Scientist: The target is a putative pre-16S rRNA nuclease from Bacteroidales.

Target sequence: MDRIVGIDYGRKRVGVAVSDPLGIFASALDTVHSAKIIEYLENYARKERVVRFVVGWPVNMDGRPSESQKDVEVFLKQLAKAFPDIPVTLEDERFTSVLAHRAMIDGGMKYSDRRDKASVDRISAAIILQSFLDRSANMPGGPQI

Starting minibinder: LEEQARWWLRLTRIQIRGVREYIGKDERKIAELGPNSGKYQRSLAFLQRLLRKYQRQERRLIRFLAAIERAR

Modelled complex:
Amino acid sequence: MDRIVGIDYGRKRVGVAVSDPLGIFASALDTVHSAKIIEYLENYARKERVVRFVVGWPVNMDGRPSESQKDVEVFLKQLAKAFPDIPVTLEDERFTSVLAHRAMIDGGMKYSDRRDKASVDRISAAIILQSFLDRSANMPGGPQI
Amino acid sequence: LEEQARWWLRLTRIQIRGVREYIGKDERKIAELGPNSGKYQRSLAFLQRLLRKYQRQERRLIRFLAAIERAR
């Protein structure tokens, strides 16, 4: 079945989320060391049909470019080289890490130990991917089911 | 998919509360800094768009869960 993969790229760690086969909901999948992310995605794509990558695009809260954009640009080149036929969508990630942290603390939402930075990364990737899925699903009626 | 929808509804409500808190912080900074508050005005504009987005998401999730209940 077709999968859309959401990515919160960081210098050390990468959060990974995946859509259900119907493309309705994002779920946190994994946190991967940045040096291994392309290998990880290649292994995943052998098992599942990946039809799109959605990558968080770092922007400061005031709209100006973030220092992290260069790291993401390097990653995007690596991604395009490894997967030349899979489209990549950039999603504004402003505020996502703040919201992921609040989700773990305020809501008791745990995919792993809530003191674990890896959990924030995975939830952030899920927030990024869900934003894309909601925008893609004919907005007046919400998710298509 | 019901479990995923309920998870996202909880998260969305947390997101709405968080965005509202930061809207308040930006508004206070704008009042405090006056002419030098441009970056907070841009941040506020973004957060207001984000709030509307999450409010729409909340409504869709409520409709989704209601549709599941009707299909039982």
């Amino acid at each position: 079945m077709d999968r859309i993969v959401g990515i919160d790229y960081g210098r050390k760690r990468v959060g990974v989320a995946v859509s259900d086969p119907l493309g309705i909901f994002a779920s946190a999948l994994d946190t991967v060391h940045s040096a291994k992310i392309i290998e990880y995605l290649e292994n995943y794509a052998r098992k599942e049909r990946v039809v799109r990558f959605v990558v968080g695009w770092p922007v400061n809260m005031d709209g100006r470019p973030s220092e992290s954009q260069k790291d993401v640009e390097v990653f995007l080149k690596q991604l395009a080289k490894a997967f030349p036929d899979i489209p990549v969508t950039l999603e504004d990630e402003r505020f996502t890490s703040v919201l992921a942290h609040r989700a773990m603390i305020d809501g008791g939402m745990k995919y792993s130990d809530r003191r674990d930075k890896a959990s924030v990364d995975r939830i952030s990737a899920a927030i990024i991917l869900q934003s894309f899925l909601d925008r893609s699903a004919n907005m007046p009626g919400g998710p298509q089911i | 998919l019901e479990e995923q929808a309920r998870w996202w509804l909880r998260l969305t409500r947390i997101q709405i509360r968080g965005v509202r808190e930061y809207i308040g912080k930006d508004e206070r900074k704008i009042a405090e800094l006056g002419p030098n508050s441009g970056k907070y005005q841009r941040s506020l504009a973004f957060l207001q768009r984000l709030l509307r987005k999450y409010q729409r998401q909340e409504r869709r999730l409520i409709r989704f869960l209601a549709a599941i209940e009707r299909a039982r």

Colleague: All structures, and all effects on binding, are computed rather than measured.

Scientist: Would A5W hurt the binder's grip on the target?

Colleague: Yes, it is predicted to weaken binding greatly. A5, in the binder's first helix, rests against target F25. With tryptophan, the binder cannot be placed reliably, perhaps because the large ring has no room.

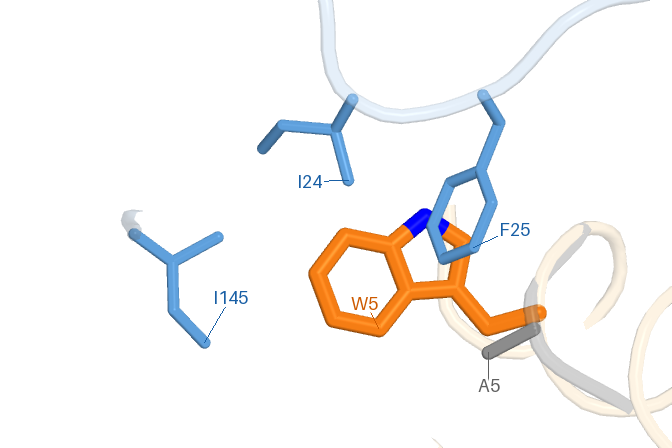
A5W overlaid on the earlier pose, with the old side chain gray, the new one orange, and target I24, F25 and I145 blue. The close-ups each come from a single predicted structure, whose polar contacts are dashed; only those that persist from model to model count as bonds in the text.

Scientist: Is Y22F a neutral substitution as far as binding goes?

Colleague: Yes, neutral in the prediction, so tyrosine stays. Either ring lies against target F95 and V98, which suggests that the hydroxyl adds little on this hydrophobic patch.

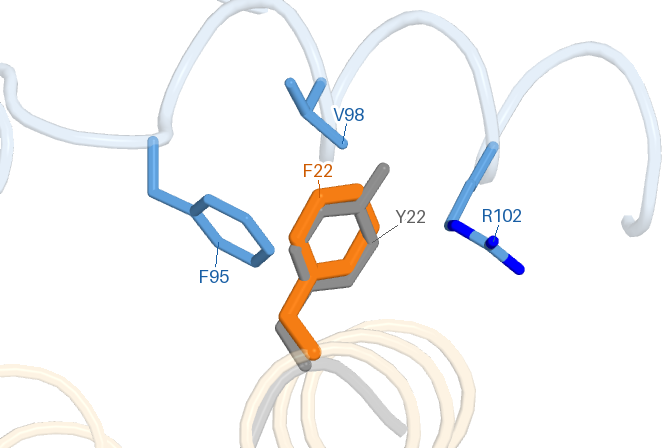
Y22F beside target F95, V98 and R102.

Scientist: Is W8I harmful or helpful?

Colleague: Very harmful, by the prediction. Binder W8 touches target F25, A26, A126, I127 and Q130, and hydrogen-bonds to the A26 backbone. The variant has no dependable pose. Isoleucine cannot donate that bond and is probably too small to span those residues.

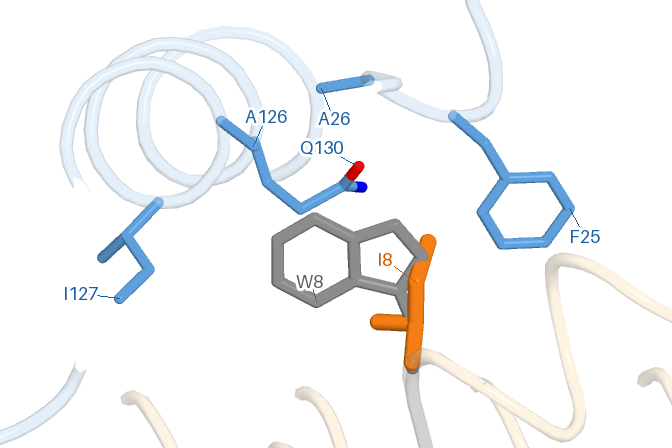
W8I overlaid on the earlier pose, with target F25, A26, A126, I127 and Q130.

Scientist: Would G18A make a stronger or a weaker candidate?

Colleague: Stronger, as modelled, and it becomes the reference, the design that subsequent substitutions build on and are compared with. Glycine only grazes target F95 and R102, while alanine sits against both. Its methyl group may fill a gap, and may also steady the first helix.

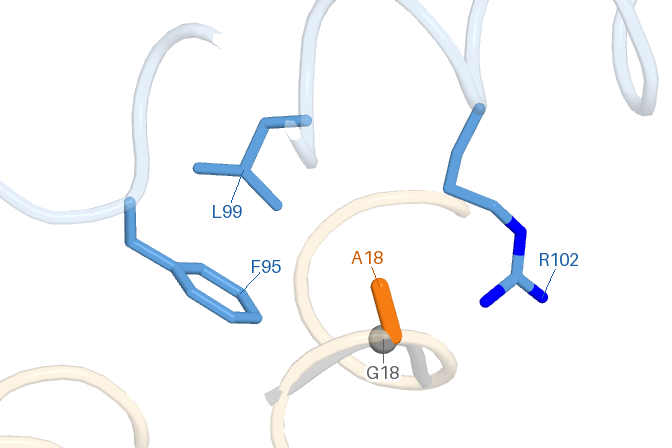
G18A beside target F95, L99 and R102.

Scientist: Does R10K enhance affinity over the reference?

Colleague: No, predicted affinity is comparable, and the reference is unchanged. Both long, positive side chains hydrogen-bond to the backbone of target G107. Lysine also leans against that glycine, to no evident advantage.

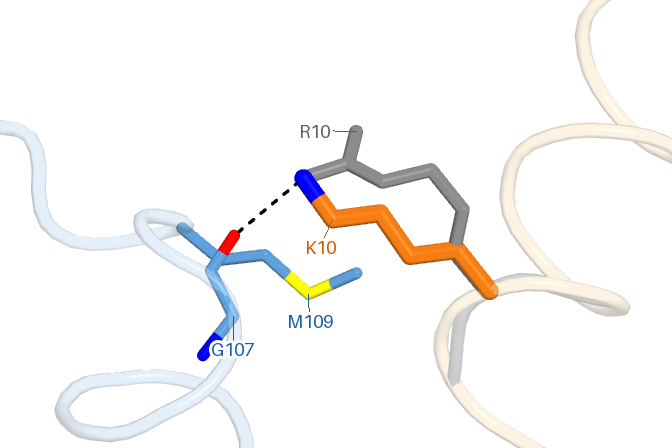
R10K near target G107 and M109.

Scientist: What does F64Q do to affinity?

Colleague: It reduces predicted affinity. F64, in the binder's second helix, contacts target F25 and P140, whereas glutamine merely brushes target I24 and F25. A polar amide probably covers this greasy surface less well than a ring.

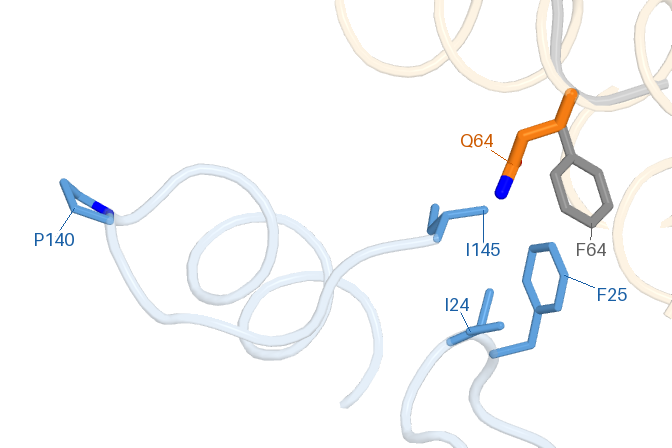
F64Q with target I24, F25, P140 and I145.

Scientist: Would F46Y loosen the binder's grip?

Colleague: No, binding is expected to hold steady, so phenylalanine stays. Tyrosine keeps the contacts with target M61 and R94, reaches D92 and hydrogen-bonds to the R94 backbone. Binder R17 also gains a salt bridge with target D106. Extra contacts need not make a better design.

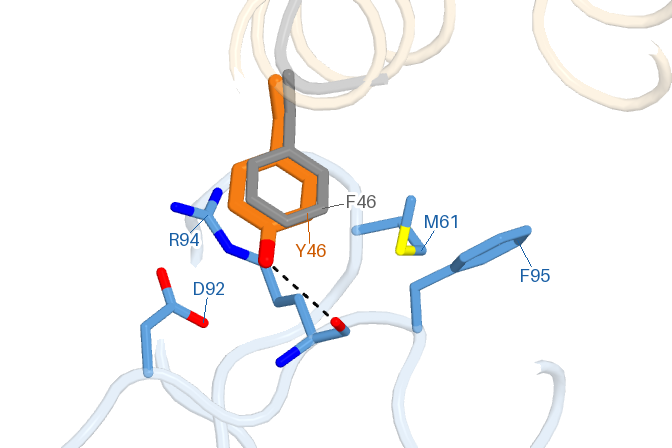
F46Y among target M61, D92, R94 and F95.

Scientist: Is F46K a neutral change?

Colleague: No, it is predicted to be severely detrimental. The ring's packing against target M61 and R94 gives way to a positive charge near R94, which probably repels it. Binder V19 and Y22 also lose target F95, and binder K39 loses target D62, although binder L11 gains target I127.

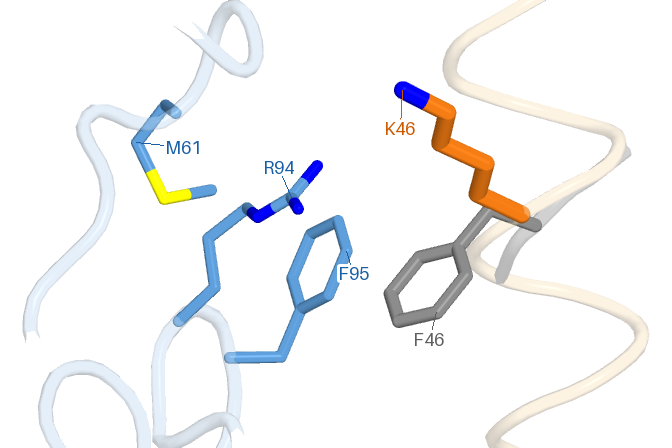
F46K with the old binder overlaid on the new pose, near target M61, R94 and F95.

Scientist: Does R49Q help or harm?

Colleague: Neither, according to the prediction, so arginine stays. Binder R49 sits near the similarly charged target R94, while glutamine makes no consistent contact. Any repulsion relieved here seems to matter little.

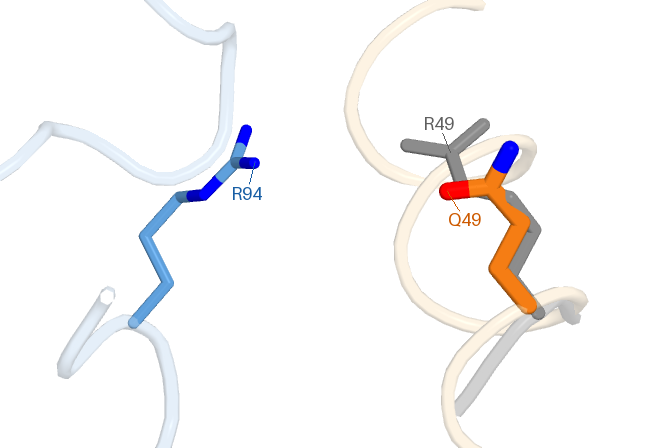
R49Q near target R94.

Scientist: Would the L11Y variant bind more strongly or more weakly?

Colleague: Far more weakly, as computed. Leucine, in the first helix, touches target A103, and tyrosine touches both A103 and I127. The contacts don't explain the drop, though a rigid ring with a polar tip may fit poorly there.

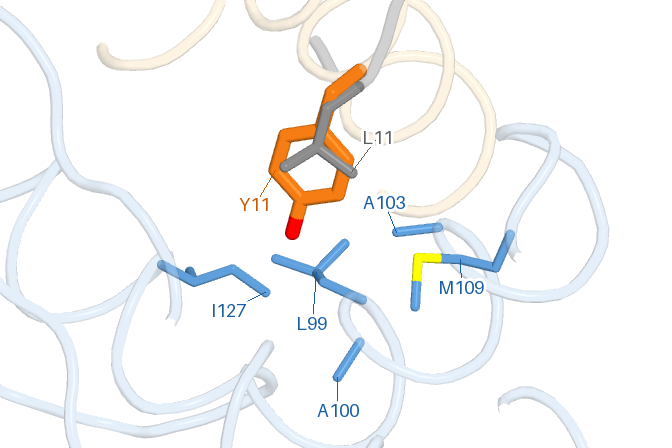
L11Y among target L99, A100, A103, M109 and I127.

Scientist: Does E21N improve on the reference's affinity?

Colleague: No, predicted affinity is diminished. Binder E21 forms a salt bridge with target R102. Asparagine, shorter and uncharged, finds no lasting contact, so the lost charge pairing is the likely cause.

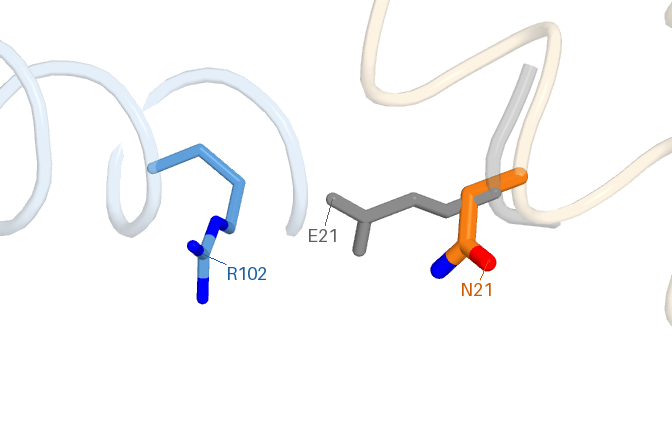
E21N near target R102.

Scientist: And what does E21Y do to affinity?

Colleague: It lowers modelled affinity too. Tyrosine gives up the bridge to target R102 and settles on nothing else. Since greater length doesn't compensate, the negative charge seems to be what counts.

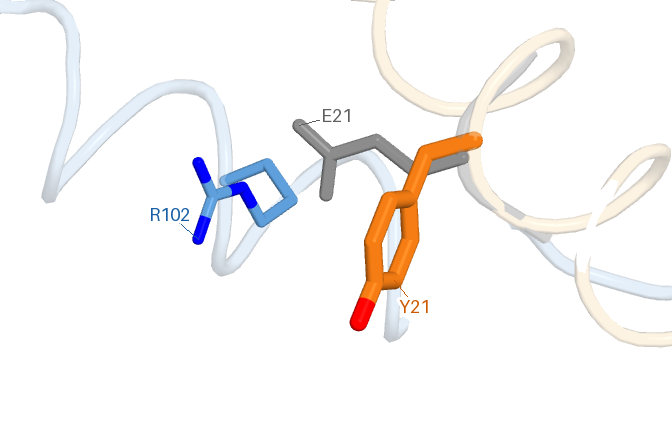
E21Y near target R102.

Scientist: Would a round combining R10K, V19I and Q57R hurt binding?

Colleague: No, predicted binding improves, and all three join G18A in the reference. Binder K10 keeps the hydrogen bond to target G107 and nestles against it. Binder I19, like valine, contacts target F95. Where binder Q57 hardly reaches target D134, arginine forms a salt bridge with it and lies against Q130. Binder W8, meanwhile, loses its packing against target A26. The new bridge is a plausible contributor, but only R10K has a result on its own, a neutral one, so no single substitution can take the credit.

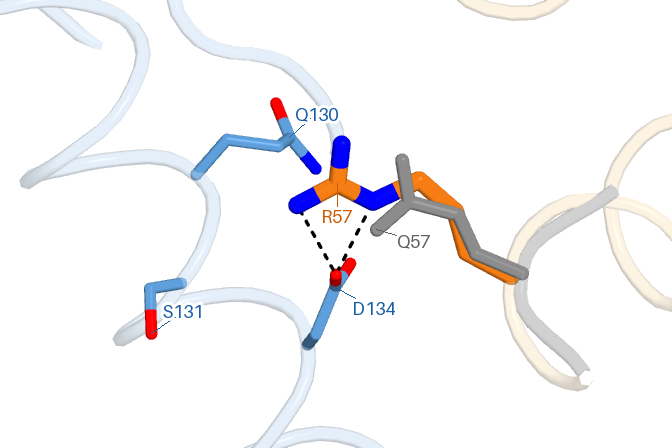
Q57R beside target Q130, S131 and D134.

Scientist: Is K39S neutral for binding?

Colleague: Yes, it is computed to be neutral, and lysine stays. Both side chains touch target D62, so a positive charge seems dispensable here despite the acidic neighbour.

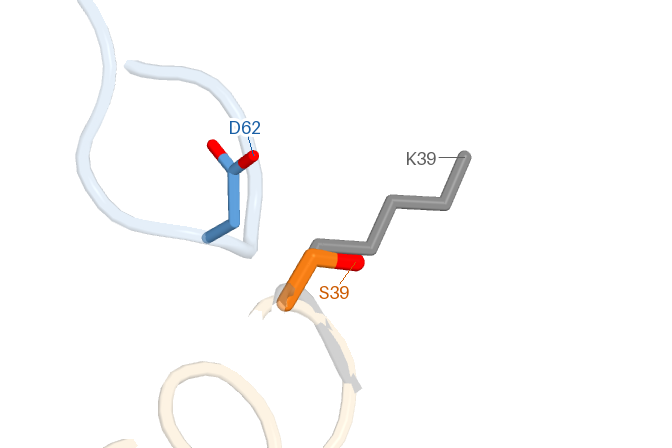
K39S beside target D62.

Scientist: Are Q4Y, I19F and F46D together harmful or helpful?

Colleague: Very harmful, the prediction says. Binder Y4 keeps target F25 and trades Y111 for S27, while binder F19 keeps target F95 and adds L99. Binder D46 forms a salt bridge with target R94 but gives up the ring's packing against M61 and R94.

Elsewhere, binder Y22 loses target F95, binder R42 loses target D62, and binder R17 nears the like charge of target R102, although binder W8 and I14 gain target A26 and A103, respectively. A cost from removing the ring would agree with F46K and F46Y, but this round cannot separate the three substitutions.

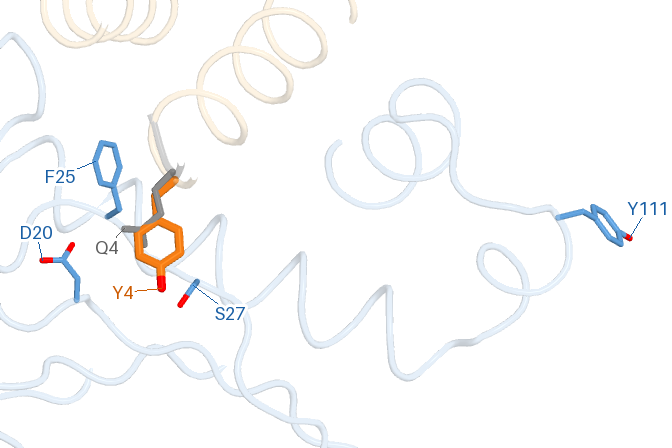
Q4Y with target D20, F25, S27 and Y111.

Scientist: Would Y22N make a stronger or a weaker candidate?

Colleague: Weaker, in the prediction. Tyrosine covers target F95 and V98, while asparagine reaches only F95. Binder L11 also loses target M109, though binder K53 gains a salt bridge with target E91 and packing against S131. Since phenylalanine is tolerated at position 22, the ring's broad nonpolar face probably matters.

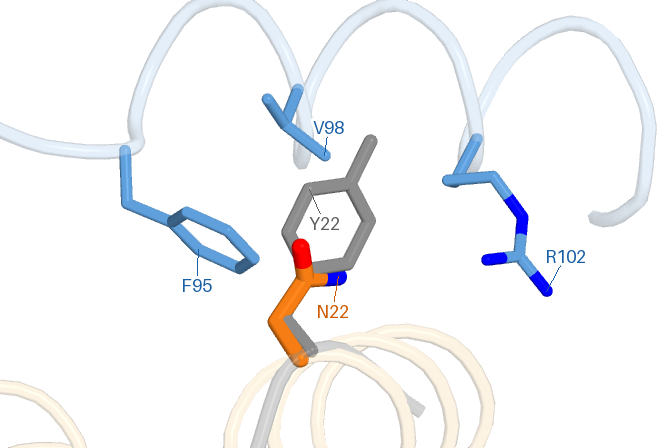
Y22N beside target F95, V98 and R102.

Scientist: Does L11W show higher affinity than the reference?

Colleague: No, its predicted affinity is lower. Tryptophan keeps target A103 but exchanges M109 for I123. Binder W7 also loses target M109, while binder R60 gains a hydrogen bond to the backbone of target D134. As with tyrosine, an aromatic ring may disturb the fit, though size alone cannot explain why tyrosine costs more against its own reference.

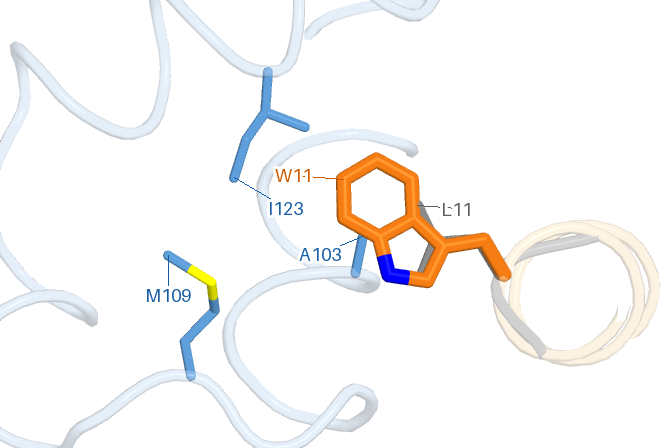
L11W among target A103, M109 and I123.

Scientist: What does Q15F do to affinity?

Colleague: It raises predicted affinity and is carried forward. Glutamine touches only target L99, whereas phenylalanine reaches L99, A103 and I127. Binder W8 also regains its packing against target A26. This nonpolar patch on the target's helices probably suits a hydrophobic ring better than an amide.

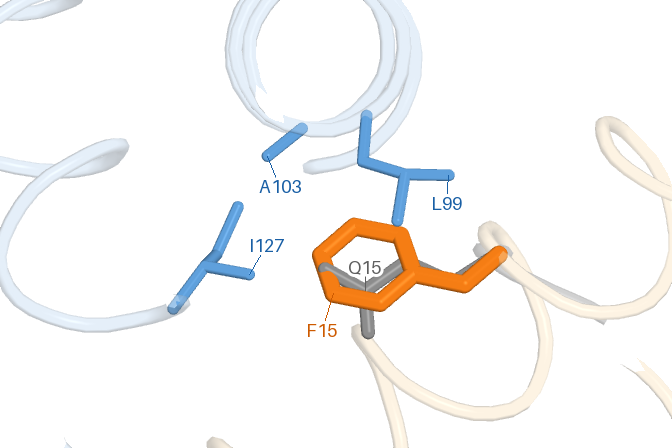
Q15F among target L99, A103 and I127.

Scientist: Which design is best overall?

Colleague: The one carrying R10K, Q15F, G18A, V19I and Q57R. It is predicted to bind far better than the starting design, with a confidently modelled interface.

Its sequence: LEEQARWWLKLTRIFIRAIREYIGKDERKIAELGPNSGKYQRSLAFLQRLLRKYQRRERRLIRFLAAIERAR

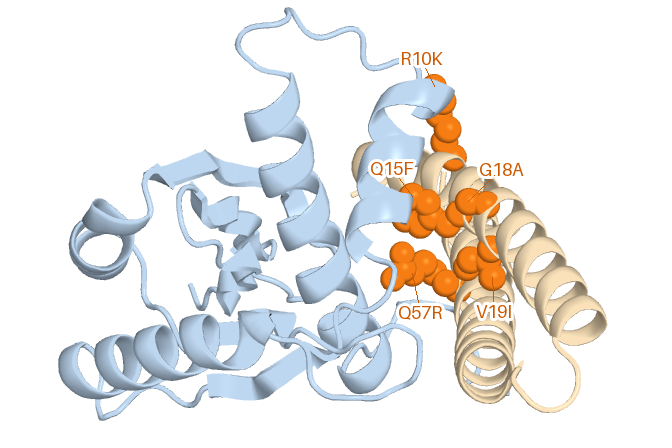
The whole final complex, with the target pale blue, the binder pale orange and side chains that differ from the start as orange spheres.

Scientist: So what does this target want from a binder?

Colleague: The predictions favor closely fitted hydrophobic side chains, supported by specific charge pairs. On the binder's first helix, that means tryptophan at 8, spanning target F25 to Q130 and bonding to the A26 backbone, and phenylalanine at 15 over target L99, A103 and I127. Target F95 is covered by an aliphatic residue at binder position 19 and an aromatic one at 22. Alanine suits binder positions 5 and 18, and leucine suits 11.

On the second helix, they favor aromatic rings at 46, against target M61 and R94, and at 64, against target F25. For charge, they favor binder E21 opposite target R102, and possibly binder R57 opposite target D134. Binder positions 10, 39 and 49 tolerate the substitutions tried.

They argue against bulky rings at binder positions 5 and 11, shrinking W8, removing the acid at 21, placing a charge at 46, and replacing the rings at 22 or 64 with polar amides.